Nanobody variants against a DUF4189 domain-containing protein

The target is a DUF4189 domain-containing protein from the Rhizobium/Agrobacterium group.

Target sequence: MSNWKRTATAVISALAFLGLGAATAHADSFGAISLSPKTGATGWSYDYSSRSEADEVAQSHCDRNAGDCRVAIWFKNGCGAVARGADGGWGSNWAPGSRRAQRAALAACSNHSDSCRVIRWQCSGAN

Starting nanobody, numbered sequentially along the chain: ELQLVESGGGLVQAGGSLTVSCAASGFRISAFPTGWSRQAPGKERELVAMIFVNGDTYYADTVEGRFTISRDNAKNTLYLQMNSLKPEDTAMYYCVANRGGSPHDDPGDSSYWGQGTQVTVSG

A model of the two together, with the target as the first chain:
């Protein structure tokens, strides 16, 4: 039994490695969260191939419930969050993971308001 | 006006160590997640390390155990200590701050980046 499979396996492994590595660069997964500052209503999106699509979907979602929606944060291959305080001040941010994104949004909100809490978080291509 | 200025890059032999620094102005680095990304020629940008407002850290698998992120709040400066350097660590290293969005900020650019400092590992 010859060792022909090792040579073929090496070629397949190299192609698989290149394909997996290269393909993931094109598989960016975009998301966004929109917010109505006046009402606190939100919209969100995930698993889109571009920022503009993600922004539009999040806006459309938010627009169903409010007239002053704006994109509060966008993210790719990560997580975003929005926090809002008692007086309607808000902040947002992103991180590689959902807990860190939520803490970052709380920190951003705390620069503008008291009693901040996360009102929406979302991941896209991450946890 | 927010600025991030990196320094400390250079040429180092494999197995060696180097510290890069990022001086921040216009904001306190303790108020936002801050960190380091790198880009080697012909490669995608890679998030290397972050330090969060509460002090938690994040490291990419490729550098964990070899790199240490830290900050000096009194100097408003972020550091990346790089040990056991490999030729694969050769890249432009960028300081990044995730400012996020707020009532006063345009959500279109939620991160600030420095101009970068080159690290070249020979050997």
């Amino acid at each position: 039994m010859s060792n022909w499979k090792r040579t073929a396996t090496a070629v397949i492994s190299a192609l698989a490695f290149l394909g997996l590595g290269a393909a993931t660069a094109h598989a960016d997964s975009f998301g966004a969260i929109s917010l109505s500052p006046k009402t606190g209503a939100t919209g969100w999106s995930y698993d889109y191939s571009s920022r503009s699509e993600a922004d539009e979907v999040a806006q459309s979602h938010c627009d169903r419930n409010a007239g002053d929606c704006r994109v509060a944060i966008w993210f790719k291959n990560g997580c975003g969050a929005v926090a809002r305080g008692a007086d309607g001040g808000w902040g947002s941010n992103w991180a590689p993971g959902s807990r860190r994104a939520q803490r970052a949004a709380l920190a951003a909100c705390s620069n503008h308001s008291d009693s901040c809490r996360v009102i929406r978080w979302q991941c896209s291509g991450a946890n | 006006e927010l600025q991030l200025v990196e320094s400390g890059g250079g040429l180092v032999q494999a197995g060696g160590s180097l510290t890069v620094s990022c001086a921040a102005s216009g904001f306190r680095i303790s108020a936002f997640p801050t960190g380091w990304s790198r880009q080697a020629p012909g490669k995608e940008r890679e998030l290397v390390a972050m330090i969060f407002v509460n002090g938690d850290t994040y490291y990419a698998d490729t550098v964990e155990g070899r790199f240490t992120i830290s900050r000096d709040n009194a100097k408003n400066t972020l550091y990346l200590q790089m040990n056991s350097l490999k030729p694969e660590d050769t890249a432009m290293y960028y300081c990044v701050a995730n400012r996020g969005g707020s009532p006063h900020d345009d959500p279109g650019d939620s991160s600030y980046w420095g101009q970068g400092t080159q690290v070249t590992v020979s050997g």

All structures and changes in binding described here are predictions rather than measurements.

The first mutant carries S110Y in CDR3, where the serine grazes target Ile73 and Trp94. Predicted binding is weaker, and the starting design remains the incumbent, the best so far. The mutant cannot be placed reliably on the target; an aromatic ring may be too large here.

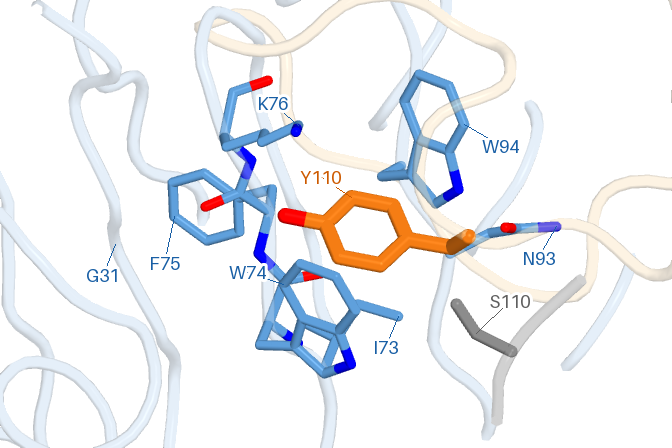
S110Y laid onto the earlier pose near target Ile73 and Trp94, with the old side chain gray, the new one orange and target residues blue. Here and below, any dashes link polar atoms that lie close in one sampled model; a bond that most other predictions lack is treated as absent in the text.

F52D replaces a CDR2 phenylalanine that rests against target Ala95 and Arg100. The calculation disfavors the edit and yields no dependable complex. Although aspartate could in principle pair with arginine, the ring's nonpolar packing appears to be worth more.

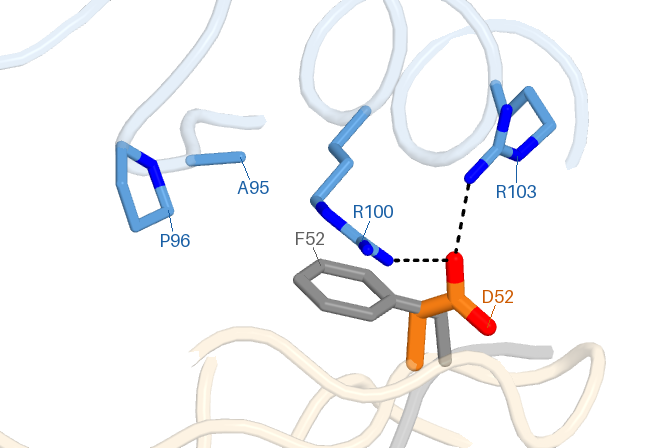
F52D with target Ala95, Pro96, Arg100 and Arg103.

S102M changes a CDR3 serine that lies against target His112 and hydrogen-bonds to it. The mutant is expected to be a much weaker binder. Its bound position is uncertain, but the long methionine probably crowds a spot where the loop runs close to the target.

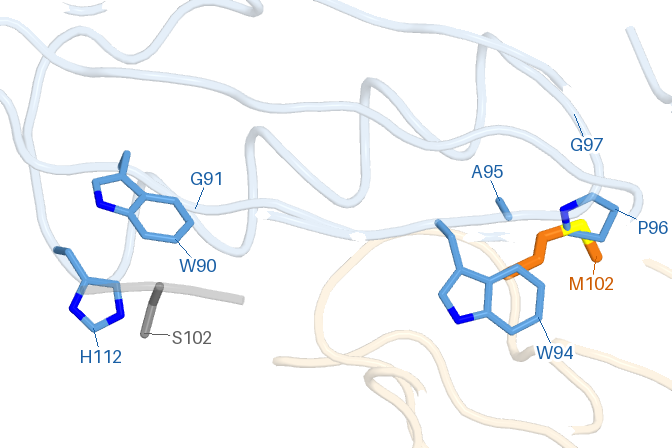
S102M laid onto the earlier pose, with target Trp90, Gly91 and His112.

G100S adds a side chain to a CDR3 glycine in light contact with target Ile73, Ser92 and Asn93. It is far inferior by the score, and no reliable placement emerges. Glycine may supply the close fit or backbone shape that lets neighboring binder Gly101 hydrogen-bond to target Ser92.

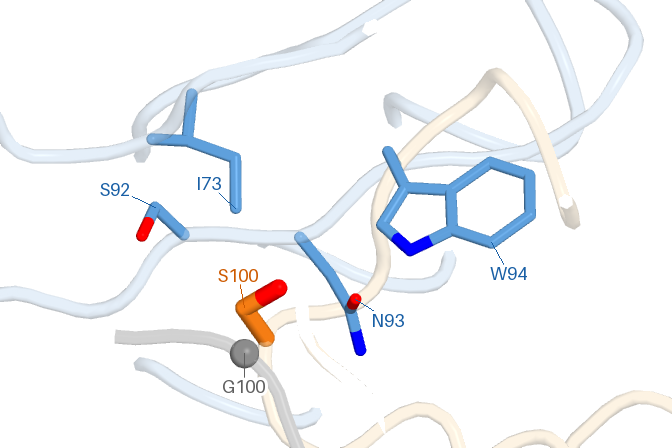
G100S laid onto the earlier pose, with target Ile73, Ser92, Asn93 and Trp94.

N54D puts a negative charge in CDR2, where the asparagine only brushes target Arg103. The edit is predicted to strengthen binding and is carried forward. Asp54 forms a salt bridge with that arginine, while binder Asp105 loses its backbone hydrogen bond to target Arg70. The gain likely comes from adding a complementary charge with almost no change in size.

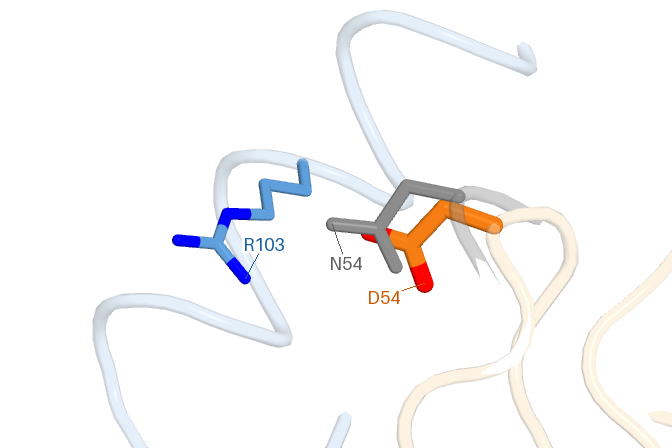
N54D with target Arg103.

S102G, H104R and S111D are made together in CDR3. In the incumbent, Ser102 and His104 lean on target His112, and Ser111 hydrogen-bonds to target Trp94. The combination is favored by the calculation and becomes the incumbent. Binder Gly102 skims target Arg70, Trp90, Gly91 and His112, binder Arg104 has no lasting contact, and binder Asp111 meets target Trp94 only lightly. These looser contacts do not explain the gain, and no single edit can be credited.

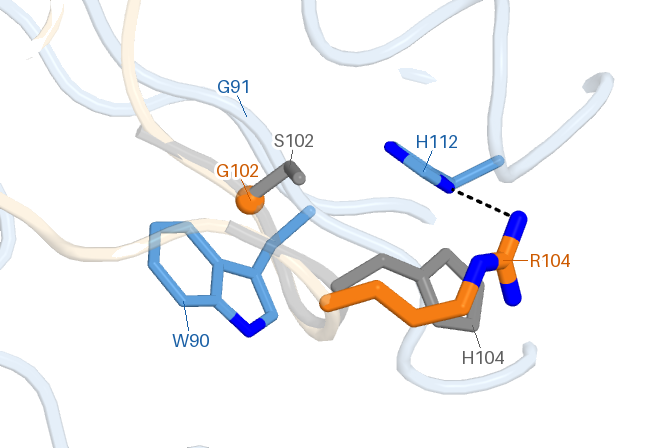
S102G and H104R with target Trp90, Gly91 and His112.

The next mutant combines D54W and Y58R in CDR2 with G108A in CDR3. Beforehand, Asp54 pairs with target Arg103, Tyr58 lies against target Pro96 and Arg100, and the Gly108 backbone hydrogen-bonds to target Trp74. Predicted binding is much weaker, with no trustworthy complex. Removing an acid and adding a positive charge beside target arginines is a plausible cause, though the edits are not separated.

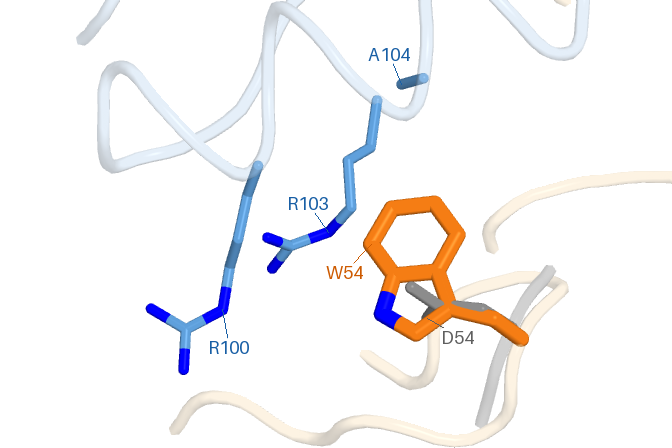
D54W laid onto the earlier pose, with target Arg100, Arg103 and Ala104.

P103L replaces the CDR3 proline seated against target Trp90 and His112. The calculation strongly disfavors it and leaves the binding geometry unresolved. Leucine is also nonpolar, so the proline's compact shape or its restraint on the backbone probably matters.

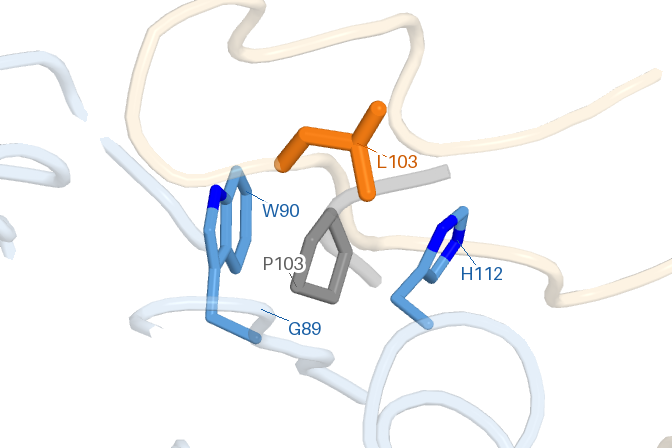
P103L with target Gly89, Trp90 and His112.

R104H restores the starting histidine in CDR3, where the arginine makes no persistent contact with the target. The mutant is superior by the score and becomes the incumbent. His104 lightly touches target His112, and binder Pro107 trades contact with target Ala72 for Arg70. Shedding a positive charge may help near this arginine-rich surface. The earlier combined gain therefore probably arises from S102G, S111D or both.

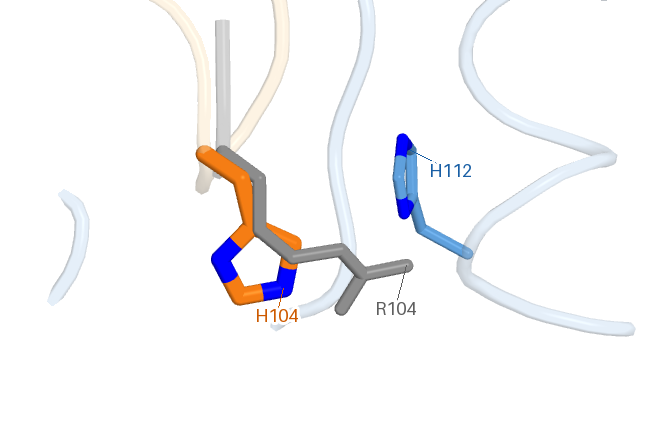
R104H with target His112.

M50E and Y58F in CDR2 are then combined with G108A in CDR3. Met50 contacts target Pro96, Tyr58 contacts target Pro96 and Arg100, and the Gly108 backbone now hydrogen-bonds to target Arg51 and Trp74. The set is predicted to weaken binding greatly, and the mutant has no reliable placement. A charge against the target's nonpolar proline could be costly, as could alanine in the loop.

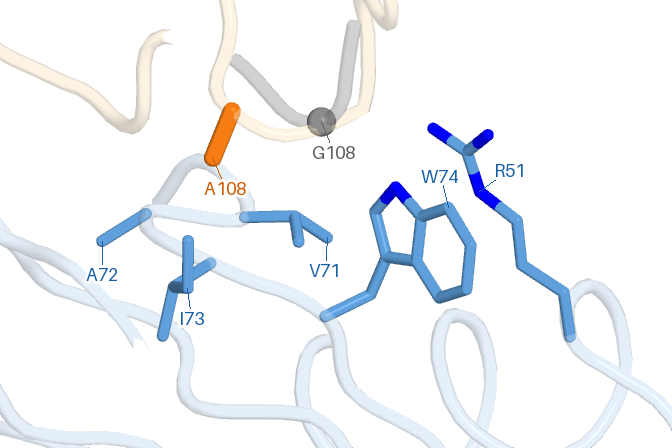
G108A with target Arg51, Val71, Ala72, Ile73 and Trp74.

Y58F alone removes the hydroxyl from the CDR2 ring that covers target Pro96 and Arg100. Predicted binding is essentially unchanged, and the incumbent keeps tyrosine. Phenylalanine makes the same contacts, suggesting that the ring does the work. This points to M50E, G108A or a joint effect in the preceding loss.

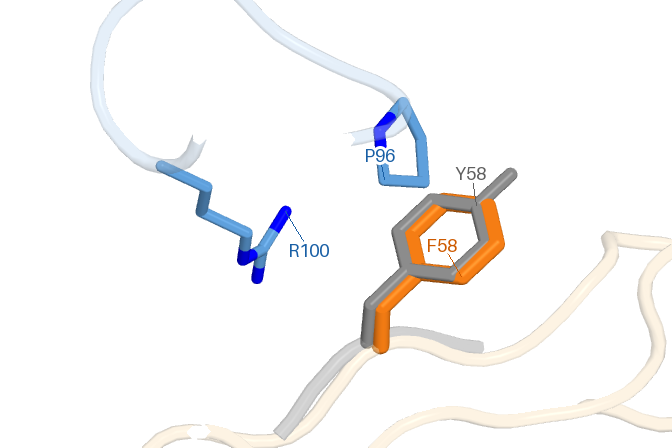
Y58F with target Pro96 and Arg100.

P103A puts a smaller residue in place of the CDR3 proline that meets target Trp90 and His112. The mutant is expected to be a far weaker binder. Alanine still touches target His112 but exchanges packing on Trp90 for a hydrogen bond between backbones. Backbone hydrogen bonds from binder Asp105 to target Arg70 and from binder Gly108 to target Arg51 disappear, suggesting that proline organizes the loop beyond its own site.

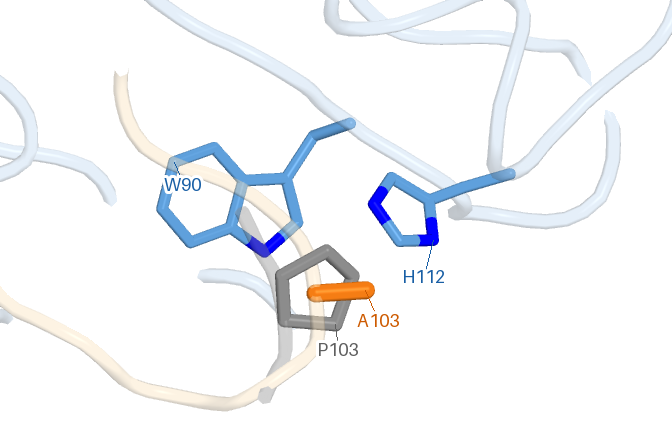
P103A with target Trp90 and His112.

G102I places a branched side chain on the CDR3 glycine that skims target Arg70, Trp90, Gly91 and His112. It is far inferior by the score. Isoleucine makes only glancing contact with target Trp90, Ala108 and His112. As with methionine, the position seems poorly suited to bulk.

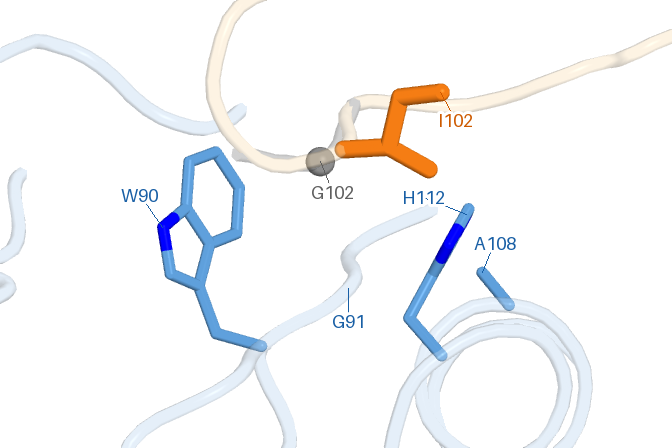
G102I with target Trp90, Gly91, Ala108 and His112.

D105E lengthens a CDR3 acid whose backbone, in the incumbent, hydrogen-bonds to target Arg70. The two designs are about level by the score, so aspartate stays. Glutamate keeps that bond and adds one to target His112, while binder Pro107 shifts from target Arg70 to Ile73. The added bond may be offset by the longer side chain's flexibility.

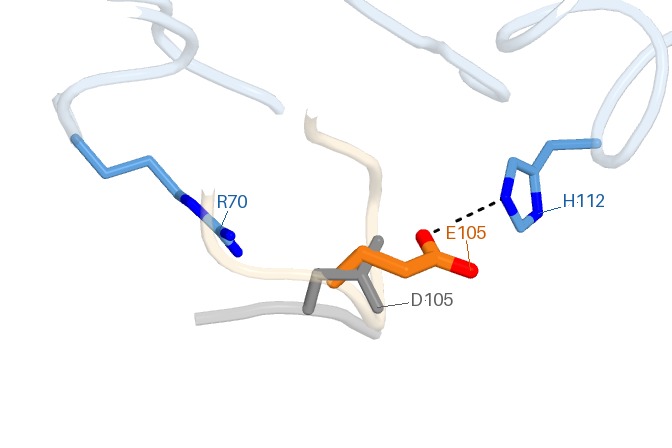
D105E with target Arg70 and His112.

P103I substitutes isoleucine for the CDR3 proline lying against target Trp90 and His112. Predicted binding is much weaker. Isoleucine retains only the His112 contact, binder Tyr58 leaves target Arg100, and the same backbone bonds to target Arg70 and Arg51 are lost as with alanine. Since smaller and larger replacements both fare badly, the proline ring itself appears important.

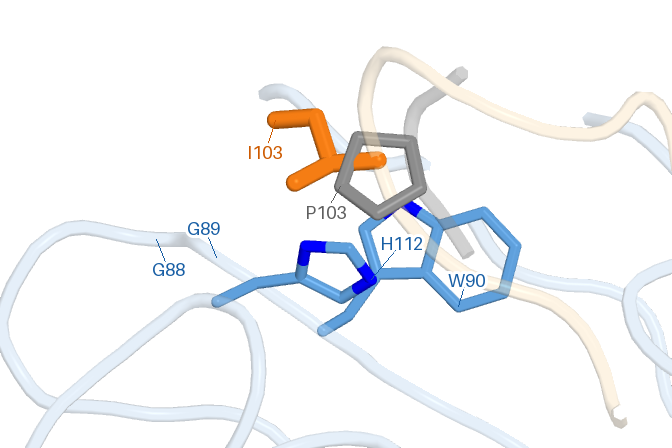
P103I with target Gly88, Gly89, Trp90 and His112.

T34M alters a CDR1 threonine with no sustained target contact. The mutant is expected to be a stronger binder and becomes the incumbent. Methionine does not steadily touch the target either, so contacts do not explain the result; better packing within the nanobody is one possibility.

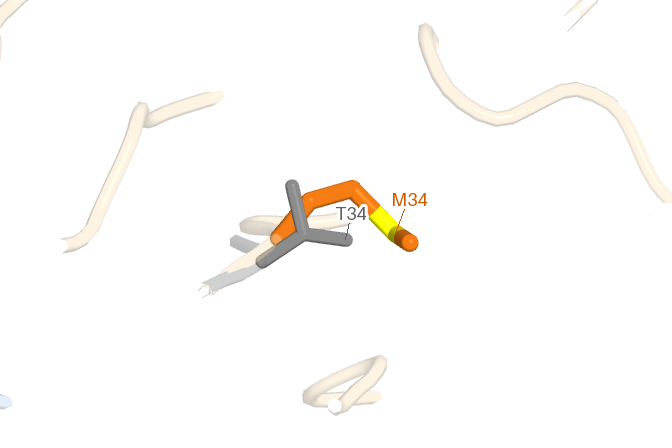
T34M, with no target residue close enough to be drawn.

G102S, P107Y and G108D are combined in CDR3. Gly102 sits loosely by target Arg70, Trp90, Gly91 and His112, Pro107 rests on target Arg70 and Val71, and the Gly108 backbone bonds to target Arg51 and Trp74. Predicted binding is about the same, and the incumbent stands. Binder Ser102 and His104 now press against target His112, Tyr107 contacts target Val71, and Asp108 forms a salt bridge with target Arg51. Gains and losses may cancel, and glycine is evidently not indispensable at binder position 108 in this setting.

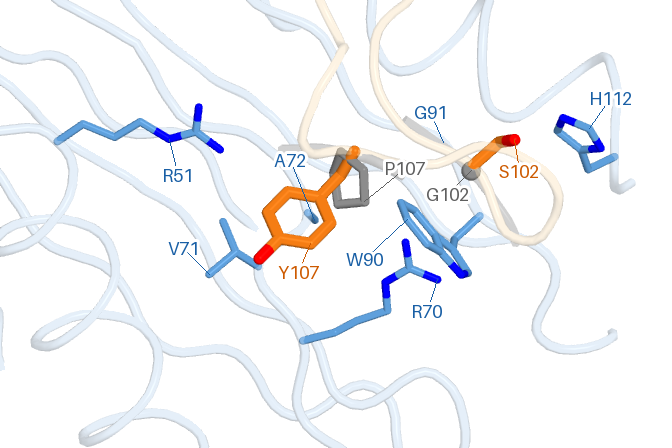
P107Y and G102S with target Arg51, Arg70, Val71, Trp90 and His112.

The best design overall carries T34M, N54D, S102G and S111D. Its interface is modelled with confidence, and it is expected to be a much stronger binder than the start.

Final nanobody: ELQLVESGGGLVQAGGSLTVSCAASGFRISAFPMGWSRQAPGKERELVAMIFVDGDTYYADTVEGRFTISRDNAKNTLYLQMNSLKPEDTAMYYCVANRGGGPHDDPGDSDYWGQGTQVTVSG

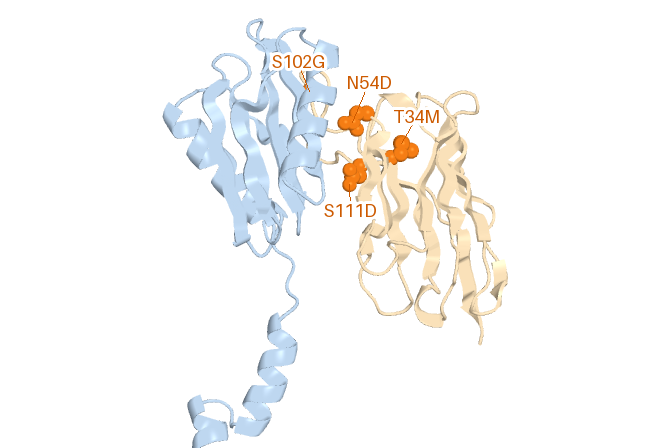
The final complex, with the target pale blue, the binder pale orange and side chains that differ from the start as orange spheres.

The predictions favor a binder whose CDR2 offers both acids and nonpolar surface. Binder Asp54 pairs with target Arg103, and binder Asp56 with target Arg100 and Arg103. Binder Leu47, Met50, Phe52 and an aromatic ring at 58, either tyrosine or phenylalanine, cover the target patch formed by Ala95, Pro96 and Arg100.

In CDR3, they favor glycine at 100, a small residue at 102, proline at 103 against target Trp90 and His112, and histidine over arginine at 104. Hydrogen bonds tie binder Asn98 to target Asn93, Gly101 to target Ser92, Gly108 to target Arg51 and Trp74, and, in the final model, Asp111 to target Trp94. Methionine is preferred to threonine at binder position 34. The predictions argue against aspartate at binder position 52, bulk at 102, tyrosine at 110, and replacing the binder's Gly100 or Pro103. Glutamate at 50, tryptophan at 54, arginine at 58 and alanine at 108 also warrant caution in the binder, although they are disfavored only as parts of combinations.